Researcher: The target is an N-acetyltransferase domain-containing protein from Eubacteriales.

Target sequence: MPDINLKAVLLVRLSEAELPDLEAFDCGDAEMNSFLKDEAYSEQESGMNSTILLYYQGELAAFCSVCCDSIPLSKKEREEEKIEAAYKVPAIKIARLGRAFKYKDYGVGSFLIDYVKDIAFELSASKVGVRFLTLDAYSGKEQYYSDKGFIRNEAMNKRMDGTVSMRADVFD

Starting binder sequence: GKQVGLDHDNLNVVFISARYLPDFATDEEREFMESASAEFARRHRLPPETLARVHAVIDAIFDRHDADEAQ

Folding the sequences together gives this model.
Amino acid sequence: MPDINLKAVLLVRLSEAELPDLEAFDCGDAEMNSFLKDEAYSEQESGMNSTILLYYQGELAAFCSVCCDSIPLSKKEREEEKIEAAYKVPAIKIARLGRAFKYKDYGVGSFLIDYVKDIAFELSASKVGVRFLTLDAYSGKEQYYSDKGFIRNEAMNKRMDGTVSMRADVFD
Amino acid sequence: GKQVGLDHDNLNVVFISARYLPDFATDEEREFMESASAEFARRHRLPPETLARVHAVIDAIFDRHDADEAQ
Repeated sequence: MPDINLKAVLLVRLSEAELPDLEAFDCGDAEMNSFLKDEAYSEQESGMNSTILLYYQGELAAFCSVCCDSIPLSKKEREEEKIEAAYKVPAIKIARLGRAFKYKDYGVGSFLIDYVKDIAFELSASKVGVRFLTLDAYSGKEQYYSDKGFIRNEAMNKRMDGTVSMRADVFD
Repeated sequence: GKQVGLDHDNLNVVFISARYLPDFATDEEREFMESASAEFARRHRLPPETLARVHAVIDAIFDRHDADEAQ
């Protein structure tokens, strides 16, 4: 059960209007902080991703950056998912998910994931084929995403950086 | 800064909020909100009467939640 005051949540897509707010964002990971401050807007303008910001009680509390991807599934996985025609399955990737250190216990990450899932479902229902959300979890975070309905992708090899590829069904 | 209070204009936030507070919705309200959510996903809009009911339902859910927290 998230410990979030839902009336305090505002979600916006990153625009020029939000750029001043990015400087103070601190999730405790310098590379993630630098991405948001220095790269997210320009990447979004060039079509590499779309960045969604979550404000909580007027303060920037979390963000995620999403993009198109595809995931290979094993024969067993395709049978379980009832996908017959394609080895690689269309997905929306959560490429980055950052929670402000101050708000780490408020459920803001879970809210963002739910929001992205609904956006992906909207795309699938009316615009473009999307079957899964996907992400690459560091091994210390696999249980966190498993608790949110993600499962491990077996066809994907474990990466050198220790991440595990995971998926969640957009239709669940 | 940014807006504080439920963003009634962001229907994704409205529908997620309703799903987060199931104990404060009737069965009929949950069913209606799920149906409205599916229609919105397909059409990217709702008829004015449906939208008004979506807003009334989410306000009622929050009113019940707020009343429960005041005890």

Modeller: All structures and binding effects here are model predictions, so experiments might show something different.

Researcher: What happens to the starting binder with K2M, I16V, F40M and D66A?

Modeller: Predicted affinity falls sharply, and the binder cannot be placed reliably. Its K2 and D66 form salt bridges with target E18 and K7, which neutral replacements cannot keep. Valine also offers less surface where I16 meets target F111, D114, Y115 and D118, while F40 only grazes target E122. Several losses may add up.

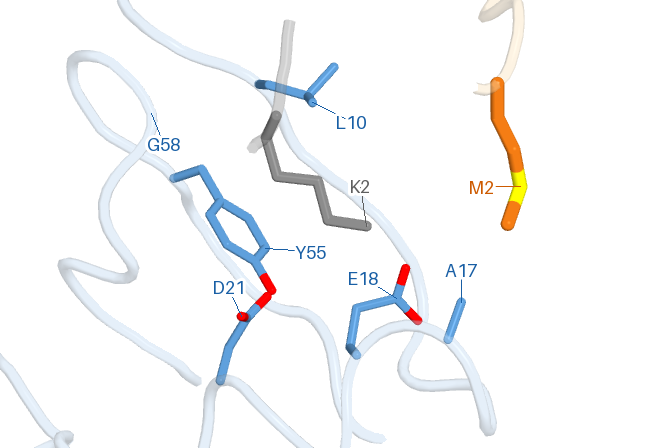
K2M, laid onto the earlier pose near target L10, E18 and Y55, with the old side chain gray, the new one orange and target residues blue. In every panel, a dashed line is a polar contact in that particular model; the text counts only contacts that most of the models share.

Researcher: What about Y20E alone?

Modeller: It is computed to be strongly unfavorable, leaving the binding mode uncertain. Binder Y20 lies against target P2, I4, L6 and F111 and hydrogen-bonds to D114. Glutamate probably fails to cover that hydrophobic patch and brings negative charge toward the aspartate.

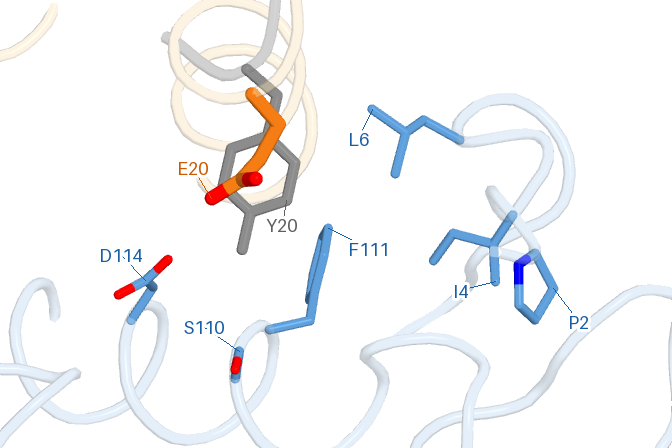
Y20E, with target residues including L6, F111 and D114.

Researcher: And A41H, in the binder's second helix?

Modeller: This variant is predicted to bind much more weakly, with no dependable placement. The alanine's methyl group rests against target F121 and E122, where a histidine ring may not have room.

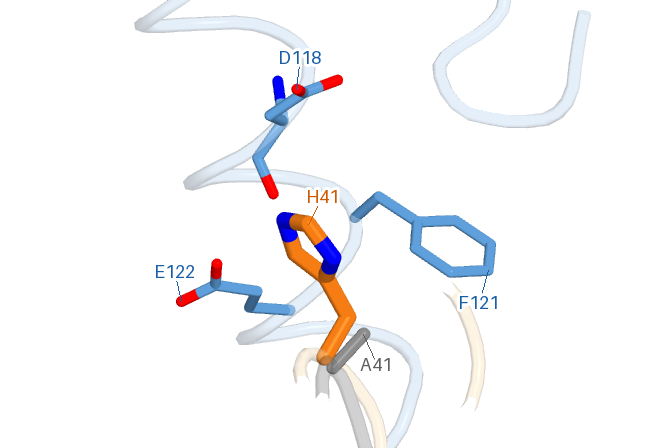
A41H, laid onto the earlier pose beside target D118, F121 and E122.

Researcher: How does L6F fare, in the binder's opening loop?

Modeller: Predicted affinity increases, making this the incumbent. Like leucine, phenylalanine touches target K7 and keeps a backbone hydrogen bond to it. Binder K2 gains a backbone bond to target G58, while binder G5 loses its bond to target K7 and Y20 loses contact with target I4. The ring may seat the loop better, though these mixed changes don't establish why.

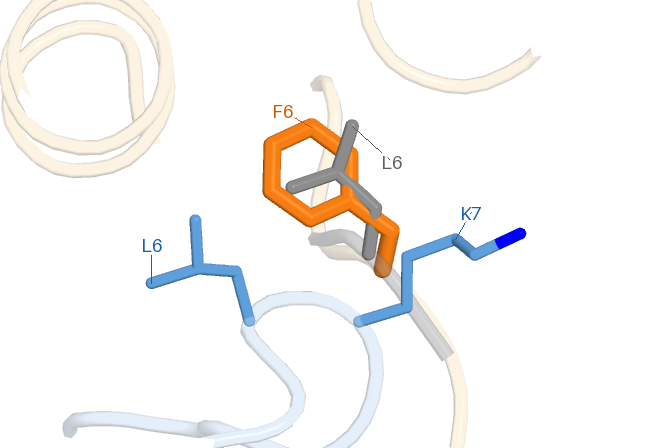
L6F beside target L6 and K7.

Researcher: What do K2R and F62H do to that incumbent?

Modeller: The pair is computed to be unfavorable. Arginine keeps the salt bridge to target E18 and adds another to D21, but gives up the L10 contact and the G58 backbone bond. In the third helix, H62 still touches target K7 but no longer L6, and binder E69 comes near the like-charged target D3. The extra salt bridge apparently cannot offset all this.

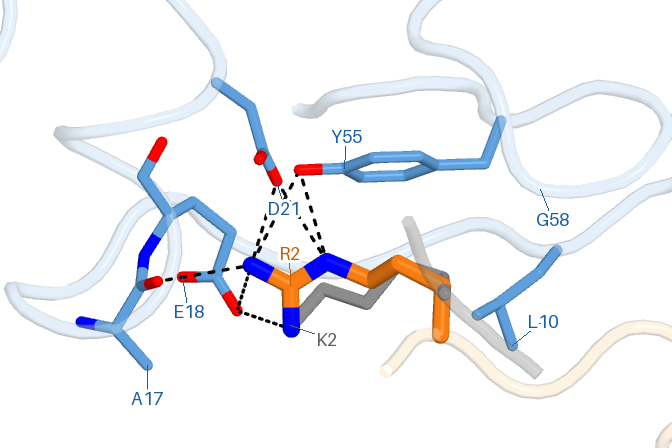
K2R, with target residues including L10, E18, D21 and Y55.

Researcher: Suppose the edits are N10S, I16K, Y20L and D66W.

Modeller: Predicted affinity decreases steeply, and no trustworthy complex emerges. Binder N10 has only marginal contact here, but the others look more costly. Lysine puts charge beside target F111 and Y115, leucine cannot make tyrosine's hydrogen bond to target D114, and tryptophan cannot form the salt bridge with target K7. Their separate shares are unknown.

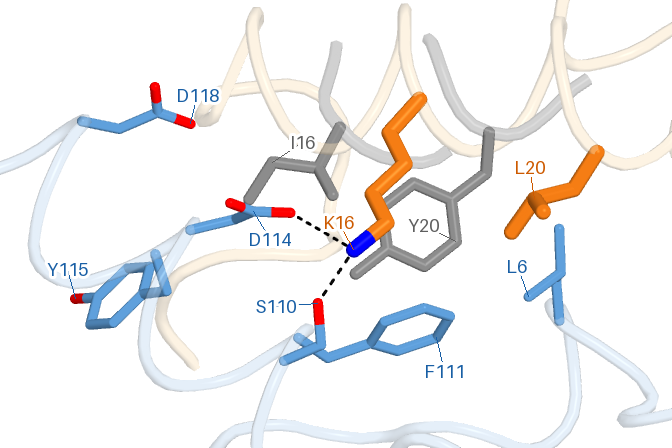
Y20L and I16K, with target residues including L6, F111, D114 and Y115.

Researcher: What does N12F do, in the first helix?

Modeller: It is computed to be highly unfavorable, and the binder's position becomes unclear. Binder N12 touches target Y115 and hydrogen-bonds to E122. Phenylalanine cannot make that bond, which may matter in this version of the binder.

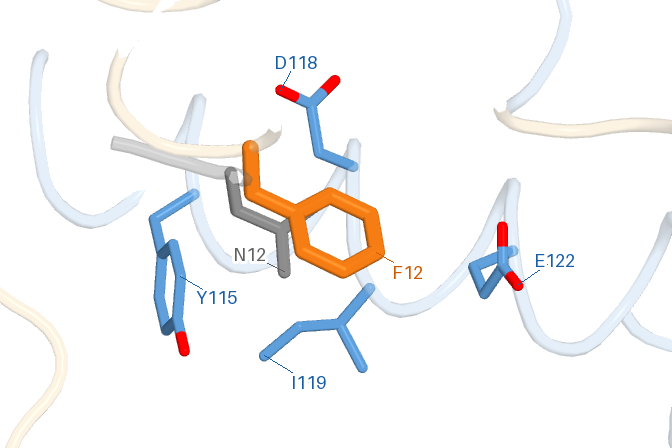
N12F near target Y115, D118, I119 and E122.

Researcher: What about H8Y with E69K?

Modeller: Predicted affinity rises, and both edits join the incumbent. Neither position contacts the target consistently, before or after, and binder K2 loses its backbone bond to target G58. The contacts don't explain the gain.

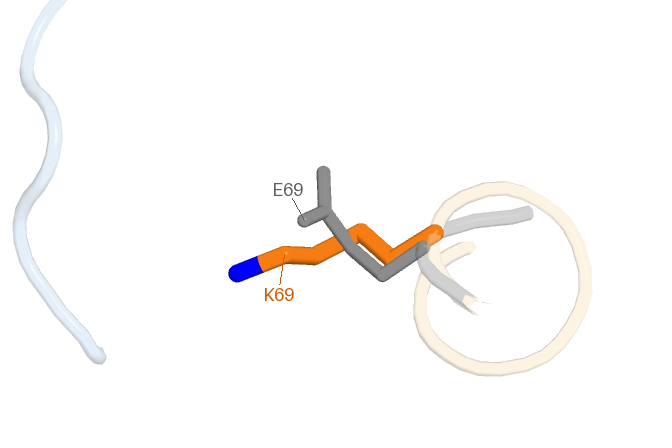
E69K, with no target residue close enough to be drawn.

Researcher: How about G1E, N10D, L21I and F40H together?

Modeller: That binder is predicted to bind far more weakly, despite similar contacts. Its residue 10 keeps a hydrogen bond to target Y115, residue 21 still meets target L6, and K2 regains the G58 bond. H40 only brushes target E122, where F40 now makes fuller contact. E1 and D10 add negative charge near an acidic target, which might contribute, but the contacts hardly account for so large a drop.

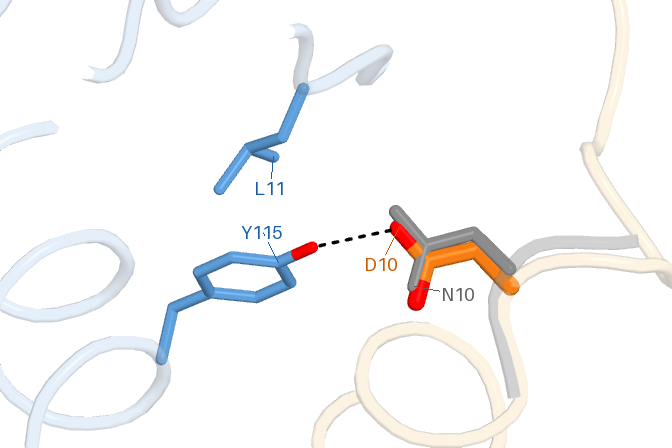
N10D beside target L11 and Y115.

Researcher: What happens with N12F, D27P, H44S and D68Y?

Modeller: The combination is computed to be favorable and becomes the incumbent. Binder N12 by now touches only target Y115, whereas F12 spreads across Y115, D118, I119 and E122. H44 hydrogen-bonds to target S126 and touches K127; S44 instead hydrogen-bonds to E122 and K127. Positions 27 and 68 make no lasting target contact.

N12F was strongly unfavorable alone, so its effect seems to depend on the surrounding sequence. Perhaps S44 supplies E122 with the partner that phenylalanine cannot be, but no edit can be credited individually.

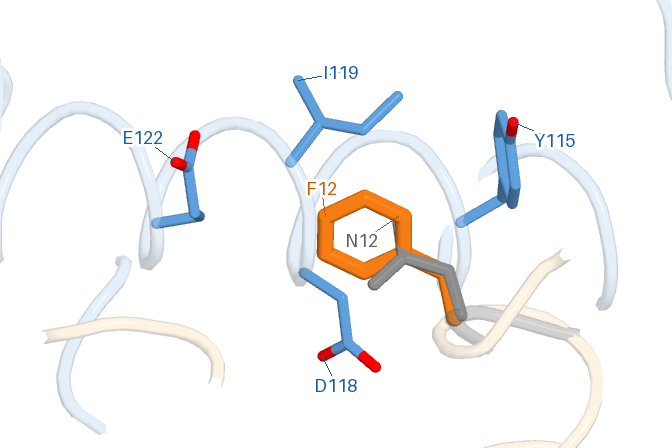
N12F among target Y115, D118, I119 and E122.

Researcher: And K69P, near the binder's end?

Modeller: Predicted affinity falls a long way, and the model cannot settle on a placement. Binder K69 only skims target D3, so lost contact explains little. Proline may disturb the end of the third helix, and it also removes a positive charge.

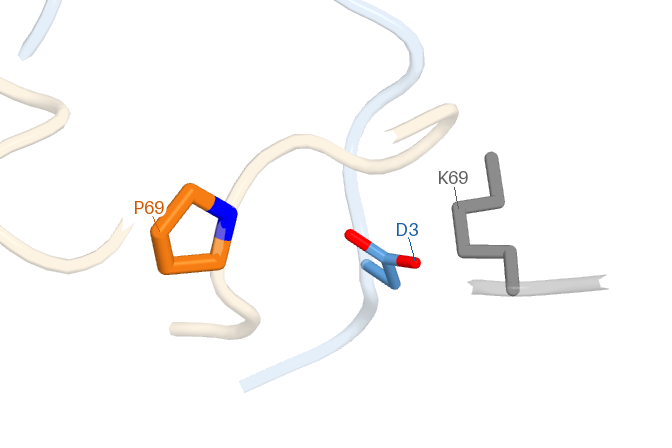
K69P, laid onto the earlier pose near target D3.

Researcher: What does S17A change?

Modeller: Predicted affinity is essentially unchanged, so the incumbent keeps serine. Either small residue touches target L6, suggesting that the hydroxyl is dispensable. Elsewhere, binder V13 gains contact with target L11, while F62 loses contact with target L6.

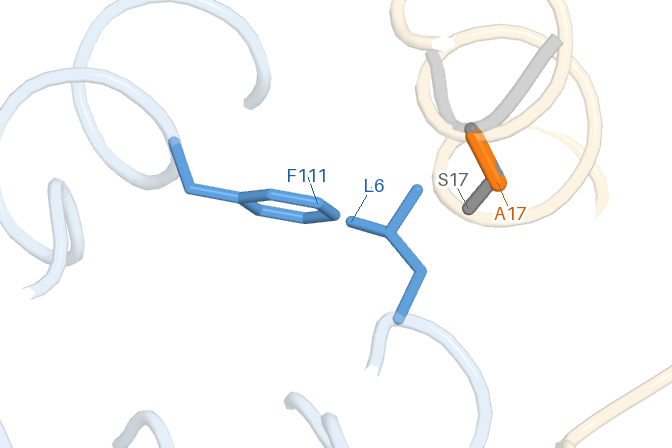
S17A beside target L6 and F111.

Researcher: How does A41I do?

Modeller: It is predicted to bind more weakly. Isoleucine still meets target F121 and E122, but the backbone hydrogen bond that A41 makes to target S126 in the incumbent disappears. The branched side chain may hold the helix away.

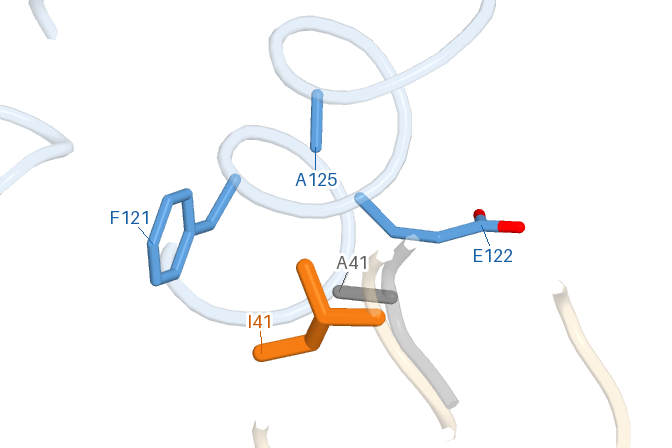
A41I beside target F121, E122 and A125.

Researcher: What about V13I with S17W?

Modeller: Predicted affinity decreases, although both side chains reach further. Binder I13 adds target L11 to its contacts with F111 and Y115. W17 extends to target V9 and F111 and hydrogen-bonds to the backbone of L6. Meanwhile, binder H65 gains contact with target L6, Y20 loses it, and F6 loses its backbone bond to target K7. The added bulk seems to displace useful existing contacts.

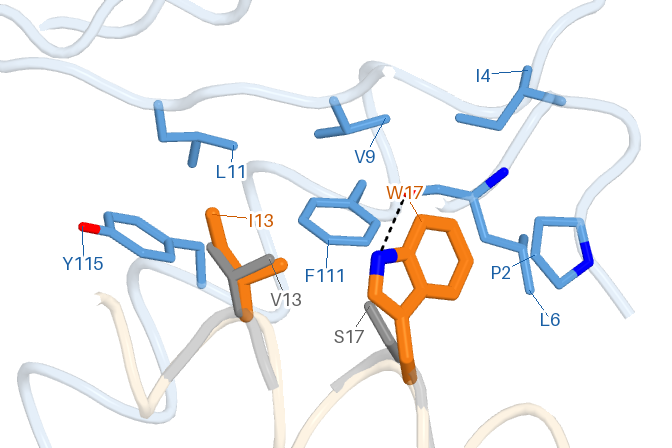
V13I and S17W, with target residues including L6, V9, L11, F111 and Y115.

Researcher: And A41E?

Modeller: The edit is computed to be unfavorable. Glutamate preserves the contacts with target F121 and E122 and the S126 backbone bond, but approaches the like-charged D118. Repulsion probably contributes. With histidine and isoleucine also losing to alanine, limited room is a plausible common cause.

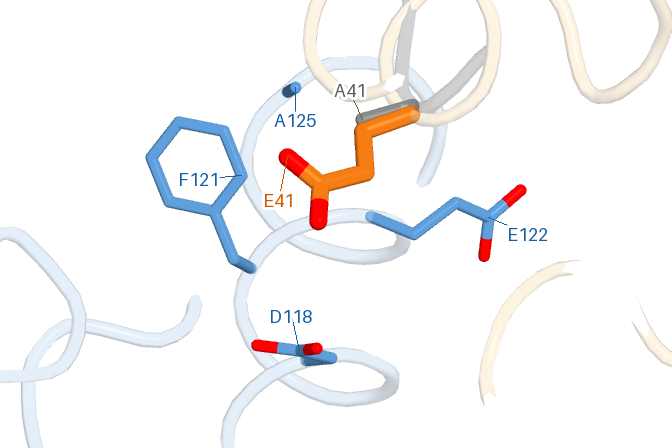
A41E near target D118, F121, E122 and A125.

Researcher: What comes of F6Y, I16K, R42Y and H65Y?

Modeller: Predicted affinity falls markedly. Binder Y6 lacks the backbone bond to target K7. K16 forms a salt bridge with target D114 but leaves Y115, and residue 42 stays peripheral. Binder F12 shifts from target I119 and E122 toward L11 and F111, and N10 loses its bond to Y115. New hydrogen bonds from binder Y65 to target D3 and G1 to D21 apparently don't compensate for the rearranged interface.

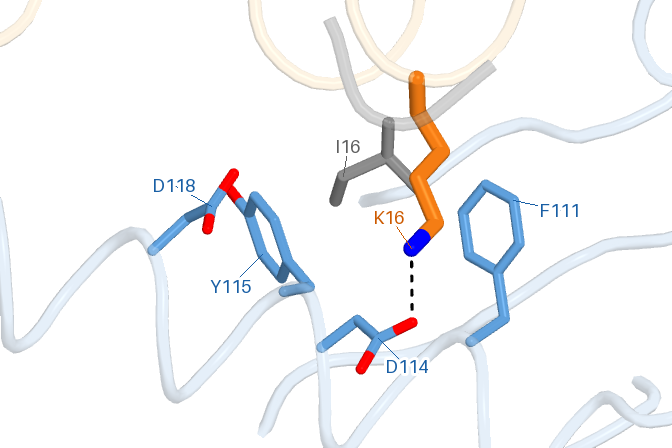
I16K among target F111, D114, Y115 and D118.

Researcher: Which design comes out best overall?

Modeller: The incumbent carrying L6F, H8Y, N12F, D27P, H44S, D68Y and E69K. It is predicted to bind much more tightly than the start, with a confidently modelled interface.

Its sequence is: GKQVGFDYDNLFVVFISARYLPDFATPEEREFMESASAEFARRSRLPPETLARVHAVIDAIFDRHDAYKAQ

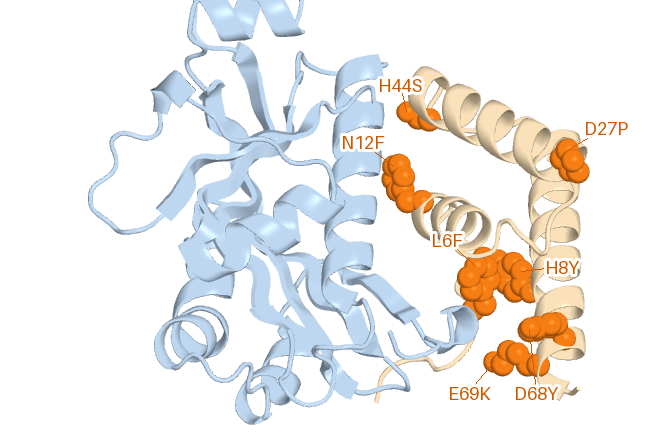
The final complex, target pale blue and binder pale orange, with side chains that differ from the start as orange spheres.

Researcher: What does this target want from a binder?

Modeller: The predictions favor a largely hydrophobic first helix against the target's F111 and Y115. Binder V13 and I16 provide that surface, with Y20 covering target L6 and F111 while hydrogen-bonding to D114. Phenylalanine suits position 12 in the later background that includes S44, but not alone in the earlier one. Positions 17 and 41 appear to need small side chains.

Around this core, the favored design has binder F6 and F62 against target K7, hydrogen bonds from N10 to target Y115 and S44 to target E122 and K127, and salt bridges from K2, R19 and D66 to target E18, D118 and K7, respectively. Most of these were never changed alone, so their individual importance is uncertain.

The predictions argue against glutamate at binder position 20, larger residues at 41 and proline at 69, and, less directly, against lysine at 16 or extra bulk at 13 and 17 together. They also discourage adding a salt bridge or hydrogen bond at the expense of existing hydrophobic and backbone contacts.